# Fitting a nanobody to a NUDIX hydrolase

How can a binder cover exposed nonpolar side chains while satisfying the charges and backbone groups beside them? This site on a Cupriavidus NUDIX hydrolase, built largely from loops, presents all three to a nanobody.

Target sequence: MTIVKRSAGLVVMRQFGDQWCCLVLRAYRNWDFPKGQPEPGEELLQAALRETKETGLSVPELPWGEDYRETEPYSKGKVVRLYIALSRQGDVTLPVSAEFGRPEHHEFRWVPLDRAQELLPPRFWPMLGWAQAGGAGAG

Starting nanobody: EVQLVESGGGLVQPGGSLTLSCAASGFTISSYSMAWYRQAPGKKRELVAYISSSGSTFYMKSVKGRFTISRDNAKNSVYLQMNSLRAEDTAVYYCAALRAGSTPKYWGQGTLVTVSS

Computed backbone of the complex, before any changes:
Amino acid sequence: MTIVKRSAGLVVMRQFGDQWCCLVLRAYRNWDFPKGQPEPGEELLQAALRETKETGLSVPELPWGEDYRETEPYSKGKVVRLYIALSRQGDVTLPVSAEFGRPEHHEFRWVPLDRAQELLPPRFWPMLGWAQAGGAGAG
Amino acid sequence: EVQLVESGGGLVQPGGSLTLSCAASGFTISSYSMAWYRQAPGKKRELVAYISSSGSTFYMKSVKGRFTISRDNAKNSVYLQMNSLRAEDTAVYYCAALRAGSTPKYWGQGTLVTVSS
């Protein structure tokens, strides 16, 4: 399948009490990670960090470095590349879209990784498994 | 000069325990998140355990419940208590220091842990 569009995002994790949660964003009925297309000349990791910073979070730590997983192609050639990051902060702001004059996403949640699978579409489930394994190649 | 120096590696039987230590010099660990990584022959280096500057911890699935990371900012040191060791835990273990927005900044030289049945 020809890849037409590649976006980059982060599985951003943060500890709440004894439990690690990841950040998910909702637009209408669809849940997603912070992600977006790279700007001209921008590397994919830089795009993922920029999109995550737009949620008001400080730039997170990258203990897994530039290691990543990609979805299978979907919607006629779309692919999402995801990195794993750790955040010390949990305060999220949903930015107002200049195009629509309102937030592009309606809700955010910090959810345990096993509960995130209940919200996210199946194309992201292998990436959740990867994050649950602690970034190990078992995923 | 910045250094992270690991110690405490060695040969141990399955089911045994080891404590790894990581002593930092040339910088203060108090504002850094710290982590242990390991690399077995022919495999990619993988994150084992992480501890933030505020004490939040993360463990890879296969070591959770068996390994404990801790830090002692007064001694500028980080530790990894490894219990119930298994053959698959055999690897060179590395200490690392992390800053926001980047991959790990400082690395130690590694200490070998061998779990032999």
């Amino acid at each position: 399948m020809t890849i037409v569009k590649r976006s980059a995002g982060l599985v951003v994790m943060r500890q709440f009490g004894d439990q690690w949660c990841c950040l998910v964003l909702r637009a209408y009925r669809n849940w997603d990670f912070p992600k977006g297309q790279p700007e001209p000349g921008e590397e994919l990791l830089q795009a993922a960090l920029r999109e995550t910073k737009e949620t008001g979070l400080s730039v997170p730590e990258l203990p897994w470095g530039e290691d990543y997983r990609e979805t299978e192609p979907y919607s006629k050639g779309k692919v999402v590349r995801l990195y794993i990051a750790l955040s010390r902060q949990g305060d999220v702001t949903l930015p107002v879209s200049a195009e629509f004059g309102r937030p592009e996403h309606h809700e955010f949640r910090w959810v345990p990784l096993d509960r995130a699978q209940e919200l996210l579409p199946p194309r992201f489930w292998p990436m959740l498994g990867w994050a649950q394994a602690g970034g190990a190649g078992a995923g | 000069e910045v250094q992270l120096v690991e110690s405490g590696g060695g040969l141990v039987q399955p089911g045994g325990s080891l404590t790894l230590s990581c002593a930092a010099s040339g910088f203060t660990i108090s504002s850094y998140s710290m982590a242990w990584y390991r690399q077995a022959p022919g495999k990619k280096r993988e994150l084992v355990a992480y501890i933030s500057s505020s004490g939040s911890t993360f463990y890879m699935k296969s070591v959770k419940g068996r390994f404990t990371i801790s830090r002692d900012n007064a001694k500028n040191s980080v530790y990894l208590q490894m219990n119930s060791l298994r053959a698959e835990d055999t690897a060179v273990y590395y200490c690392a220091a992390l800053r926001a927005g980047s991959t790990p900044k400082y690395w130690g030289q590694g200490t070998l842990v061998t779990v032999s049945s």

All structures and binding effects described here are computed predictions rather than measurements. Residues are numbered sequentially along each chain, not by an antibody scheme. Every substitution is made in the binder, on the running best.

## 1. A100I

Is A100I worth synthesizing for tighter binding? Likely yes: it is predicted to bind better and becomes the running best.

In CDR3, Ala100 only grazes the target's Val59, Pro60 and Glu61. Isoleucine packs against the target's Val59 and Arg88, probably burying enough surface to outweigh a lost hydrogen bond between the binder's Thr57 backbone and target Gln15.

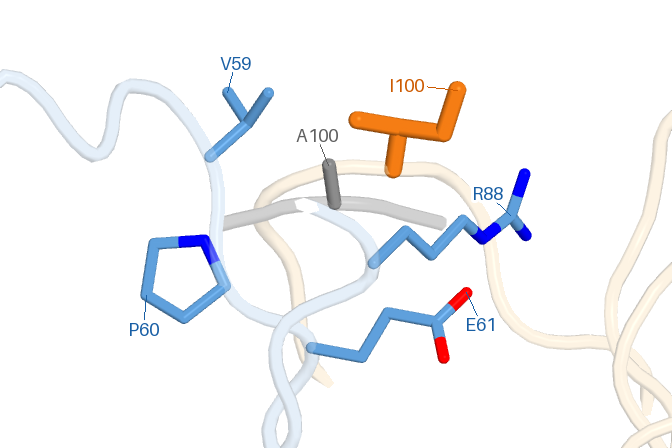
A100I, with the old side chain gray, the new one orange, and target Val59, Pro60, Glu61 and Arg88 blue. These views use one predicted model apiece and draw its polar contacts as dashes; a bond that most other predictions lack is treated as absent in the text.

## 2. T28S

Hypothetically, would T28S weaken or strengthen the nanobody's hold on the target? Neither, by prediction, so Thr28 stays.

Neither side chain at this CDR1 position keeps contact with the target. A backbone hydrogen bond between binder Ser102 and target Leu62 disappears without evident cost.

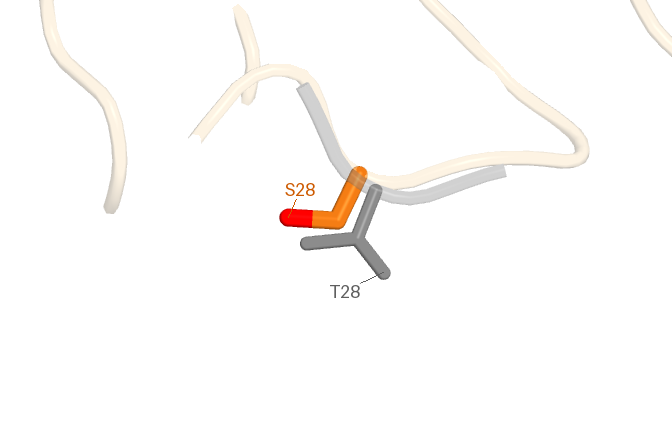
T28S, with no target residue near enough to draw.

## 3. Y50S/T103S

Where does Y50S/T103S stand against the running best? Far behind in predicted binding, and it is dropped.

Tyr50 in CDR2 hydrogen-bonds to target Glu61 and lies against it, Pro63 and Leu86. Thr103 in CDR3 touches target Leu62 and Gly65. Two serines plausibly give up much of this packing, but the variant cannot be placed reliably, and neither substitution is tested alone.

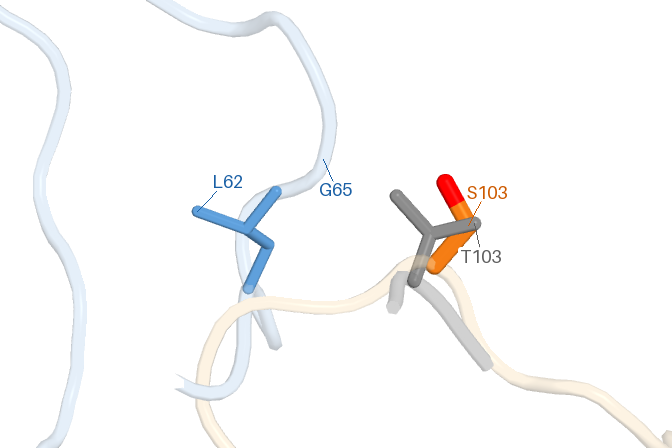
T103S laid onto the earlier design's pose, beside target Leu62 and Gly65.

## 4. S56I

True or false: S56I and the running best bind about equally? True, as modelled, so Ser56 stays.

This CDR2 serine hydrogen-bonds to target Gln15. Isoleucine instead rests against target Gln15 and Trp20, while the binder's Thr57 loses its backbone bond to that tryptophan. Added packing seems to balance lost hydrogen bonds.

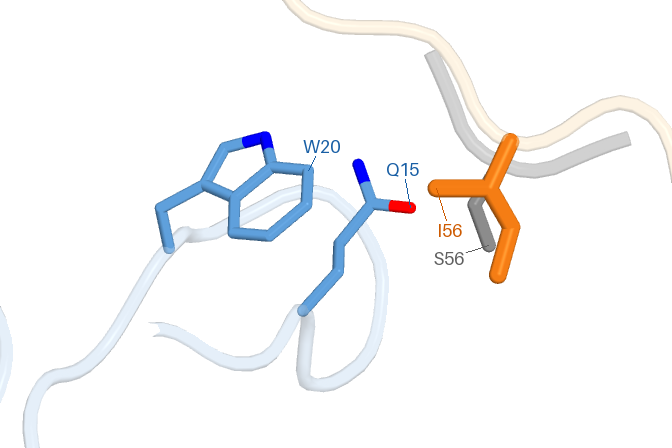
S56I beside target Gln15 and Trp20.

## 5. L98Y/T103Q

What does L98Y/T103Q do to binding strength? Predicted strength falls sharply, and neither substitution is kept.

In CDR3, Leu98 sits on target Pro63, and Thr103 on target Leu62 and Gly65. Larger, more polar replacements may fit poorly against this loop, though the variant has no trustworthy pose to confirm that.

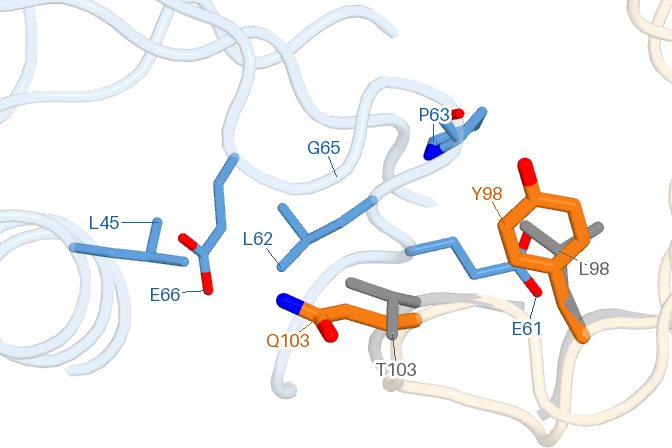
L98Y/T103Q near target Glu61, Leu62, Pro63, Gly65 and Glu66.

## 6. F58I/G101Y

Is F58I/G101Y worth making for a tighter grip? No, it is expected to bind worse and is set aside.

Phe58 in CDR2 spans target Met13, Trp20, Trp64 and Gly134; isoleucine keeps only the tryptophans and adds Leu86. In CDR3, Tyr101 retains glycine's backbone bond to target Pro60, packs against the target's Lys53, Ser58 and Pro60, and hydrogen-bonds to its Leu57 and Ser58 backbone. These gains apparently cannot offset the missing ring and the contacts lost by binder Thr57, Ile100 and Ser102, although either substitution could be responsible.

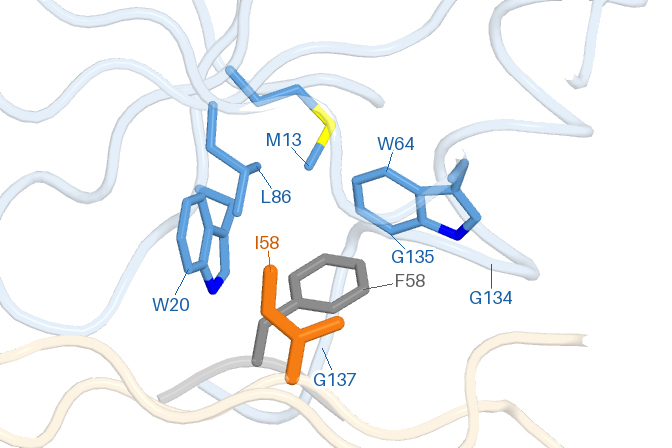
F58I among target Met13, Trp20, Trp64, Leu86 and Gly134.

## 7. S54D/T103P

Would S54D/T103P help or hurt binding? It is predicted to help, and both substitutions carry forward.

Ser54 in CDR2 has no steady partner, whereas aspartate brings a negative charge just within reach of target Arg88. Pro103 keeps threonine's contact with target Gly65 and trades Leu62 for Glu66. Binder Ile100 loses its packing against target Arg88, and binder Ser102 its backbone bond to target Leu62. Charge attraction, a stiffer CDR3 or both could explain the gain.

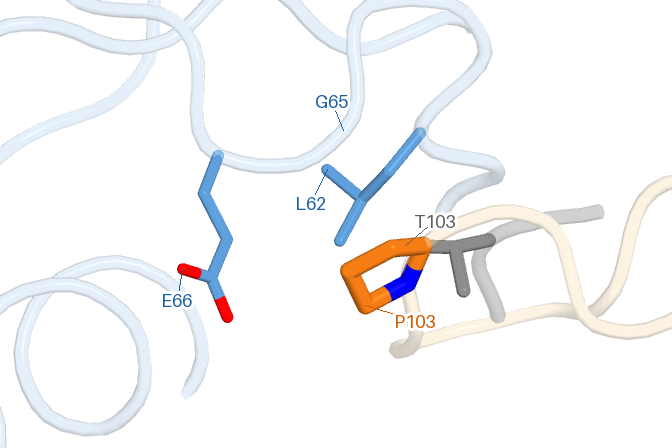
T103P beside target Leu62, Gly65 and Glu66.

## 8. S52E

How does S52E place relative to the running best? Far behind in computed binding, so Ser52 stays.

This CDR2 serine only brushes target Arg88. Glutamate might seem a natural partner for arginine, yet no dependable pose emerges. It may be too long for the space, or repelled by nearby target Glu61.

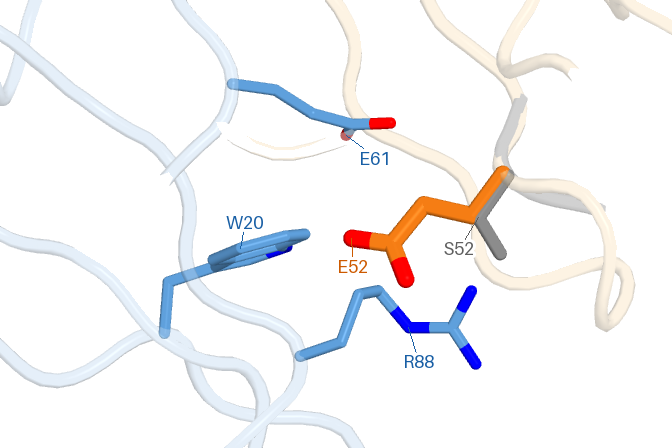
S52E laid onto the earlier design's pose, near target Trp20, Glu61 and Arg88.

## 9. Y50F/P103Y

Is it true that Y50F/P103Y matches the running best? No, it is predicted to bind far worse and is discarded.

Phe50 preserves packing with target Glu61, Pro63 and Leu86 but lacks the hydroxyl that bonds to Glu61. Tyr103 touches target Gly65 but no longer Glu66, and binder Ser56 loses its bond to target Gln15. Covering a carboxylate while removing its partner could be costly, as could losing proline's rigidity.

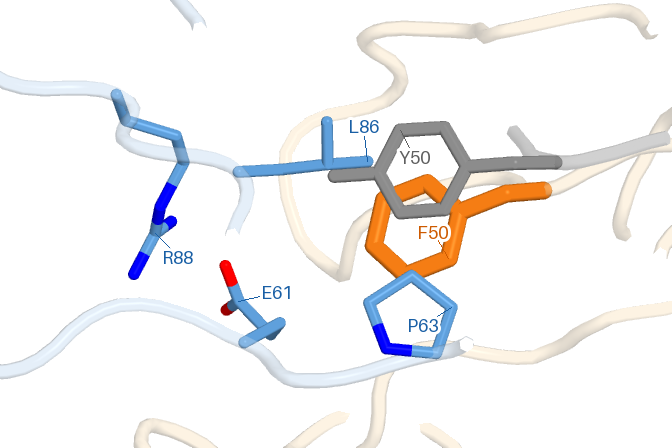
Y50F beside target Glu61, Pro63, Leu86 and Arg88.

## 10. L98I

How does L98I affect binding strength? Modelled strength increases, making this the running best.

Leucine contacts target Pro63, while isoleucine reaches both Pro63 and Glu61. Binder Ile100 also settles against target Val59 again. Moving the branch point without adding bulk appears to fit CDR3 more closely to the target loop.

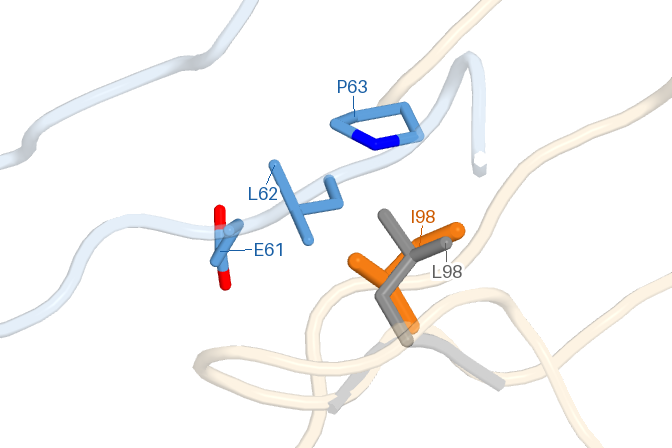
L98I beside target Glu61, Leu62 and Pro63.

## 11. S53I

Does S53I merit synthesis if tighter binding is the goal? Probably not: predicted binding looks unchanged, and Ser53 stays.

The CDR2 serine hydrogen-bonds to target Arg88, which isoleucine merely skims. That bond seems dispensable, perhaps because water can replace it.

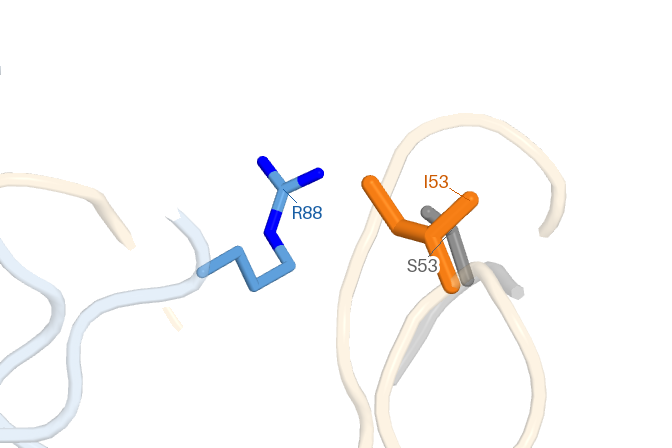
S53I beside target Arg88.

## 12. R99S/P103T

Would R99S/P103T leave the nanobody gripping the target more tightly or more weakly? Much more weakly, by prediction, and the pair is not kept.

Arg99 in CDR3 lightly touches target Glu61 and Leu62; serine grazes only Glu61. Thr103 trades target Glu66 back for Leu62. Binder Thr57 and Ser102 regain backbone hydrogen bonds, while the framework's Lys61 loses one to target Ala133. These exchanges do not explain so large a drop; a looser CDR3 might.

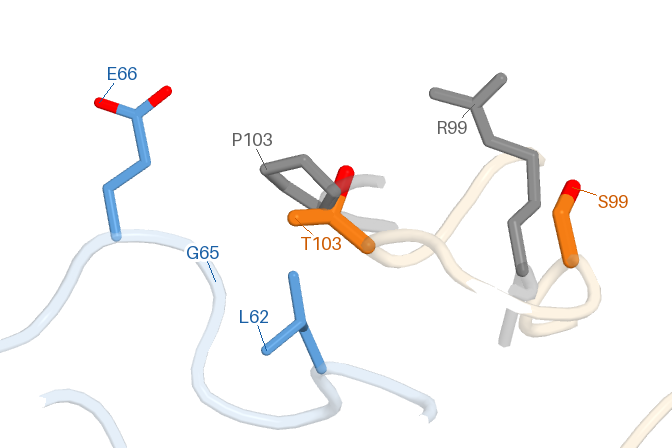
R99S/P103T with target Leu62, Gly65 and Glu66.

## 13. S52R

Where does S52R fall beside the running best? Far behind in modelled binding, so serine stays again.

Where serine scarcely meets the target, arginine forms a salt bridge with target Glu61 but presses its positive charge close to target Arg88. Binder Ser53, Ser56 and Lys61 lose hydrogen bonds, although binder Glu46 gains contact with target Ala136. Since both charges fare badly here, limited room is the likelier shared cause.

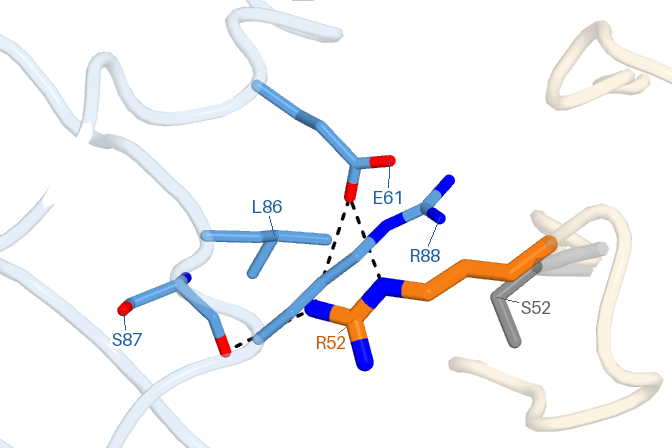
S52R among target Glu61, Leu86, Ser87 and Arg88.

## 14. F58L/P103L

True or false: F58L/P103L binds about as well as the running best? False; it is predicted to bind worse and is dropped.

Leu58 holds target Trp20 and Trp64 but misses Met13 and Gly134, as isoleucine does. Leu103 exchanges target Glu66 for Leu62. Binder Ser102 recovers its backbone bond, while Ile100 leaves target Val59. The loss of either ring could account for the decline.

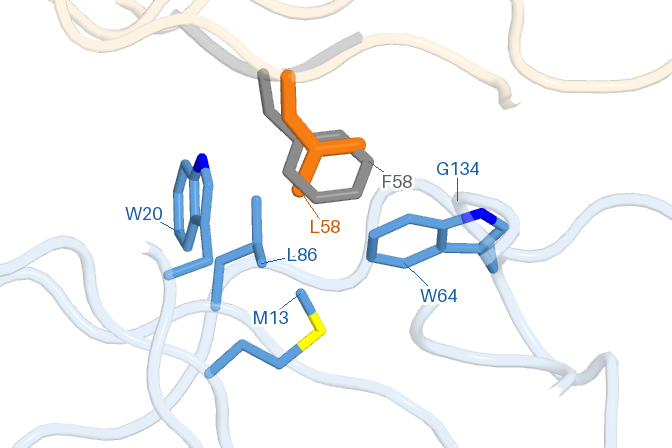
F58L among target Met13, Trp20, Trp64, Leu86 and Gly134.

## 15. S33N

What is the impact of S33N on binding strength? A steep predicted decrease, so Ser33 stays.

This CDR1 serine hydrogen-bonds to target Glu61. Asparagine can also donate hydrogen bonds, but its larger amide may not fit. Its pose is too uncertain to tell.

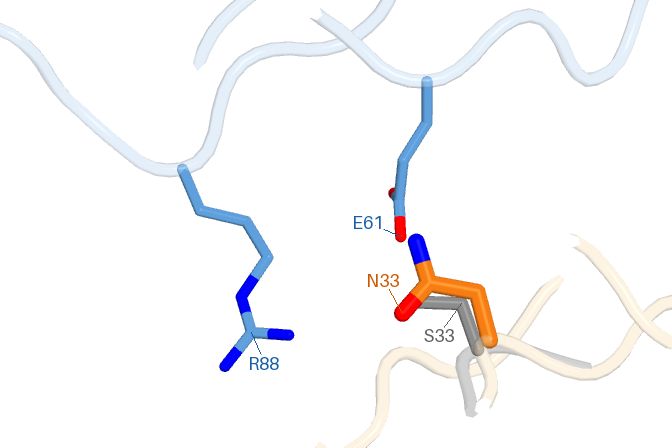
S33N laid onto the earlier design's pose, near target Glu61 and Arg88.

## 16. R99Q

Is R99Q worth synthesizing to tighten binding? Probably not, since computed binding is about the same, and Arg99 stays.

Both side chains only graze target Glu61 and Leu62, so the positive charge seems unnecessary. This hints that P103T drives the loss in variant 12, though R99S is never tested alone.

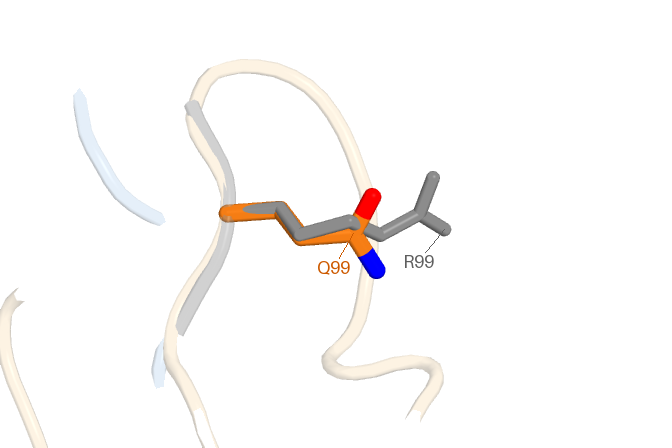
R99Q, with no target residue close enough to show.

## What this target wants from a binder

The overall best design carries S54D/L98I/A100I/T103P and is predicted to bind far better than the start. Its confidently modelled interface includes a salt bridge between binder Asp54 and target Arg88.

Final sequence: EVQLVESGGGLVQPGGSLTLSCAASGFTISSYSMAWYRQAPGKKRELVAYISSDGSTFYMKSVKGRFTISRDNAKNSVYLQMNSLRAEDTAVYYCAAIRIGSPPKYWGQGTLVTVSS

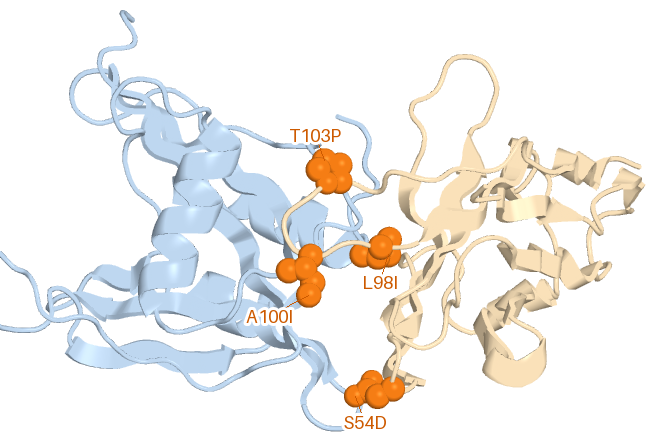
The final complex, with the target pale blue, the binder pale orange and the substituted side chains as orange spheres.

The predictions favor close packing along the target loop from Val59 to Glu66. On the binder, that means branched nonpolar isoleucines at 98 and 100, and proline at 103 together with aspartate at 54, a pair whose contributions are not separated. Framework Tyr37 and Leu47 also cover target Pro63, but are never varied.

Around target Glu61 and Arg88, the predictions favor small serines at binder positions 33 and 52. They also point to tyrosine at 50 for its hydroxyl and ring, and phenylalanine at 58 against the target's tryptophans, though that evidence comes from paired substitutions. Binder positions 28, 53, 56 and 99 tolerate the single replacements tried without improving.

The predictions argue most directly against enlarging binder position 33 or placing a long, charged side chain at 52, even with an opposite charge nearby.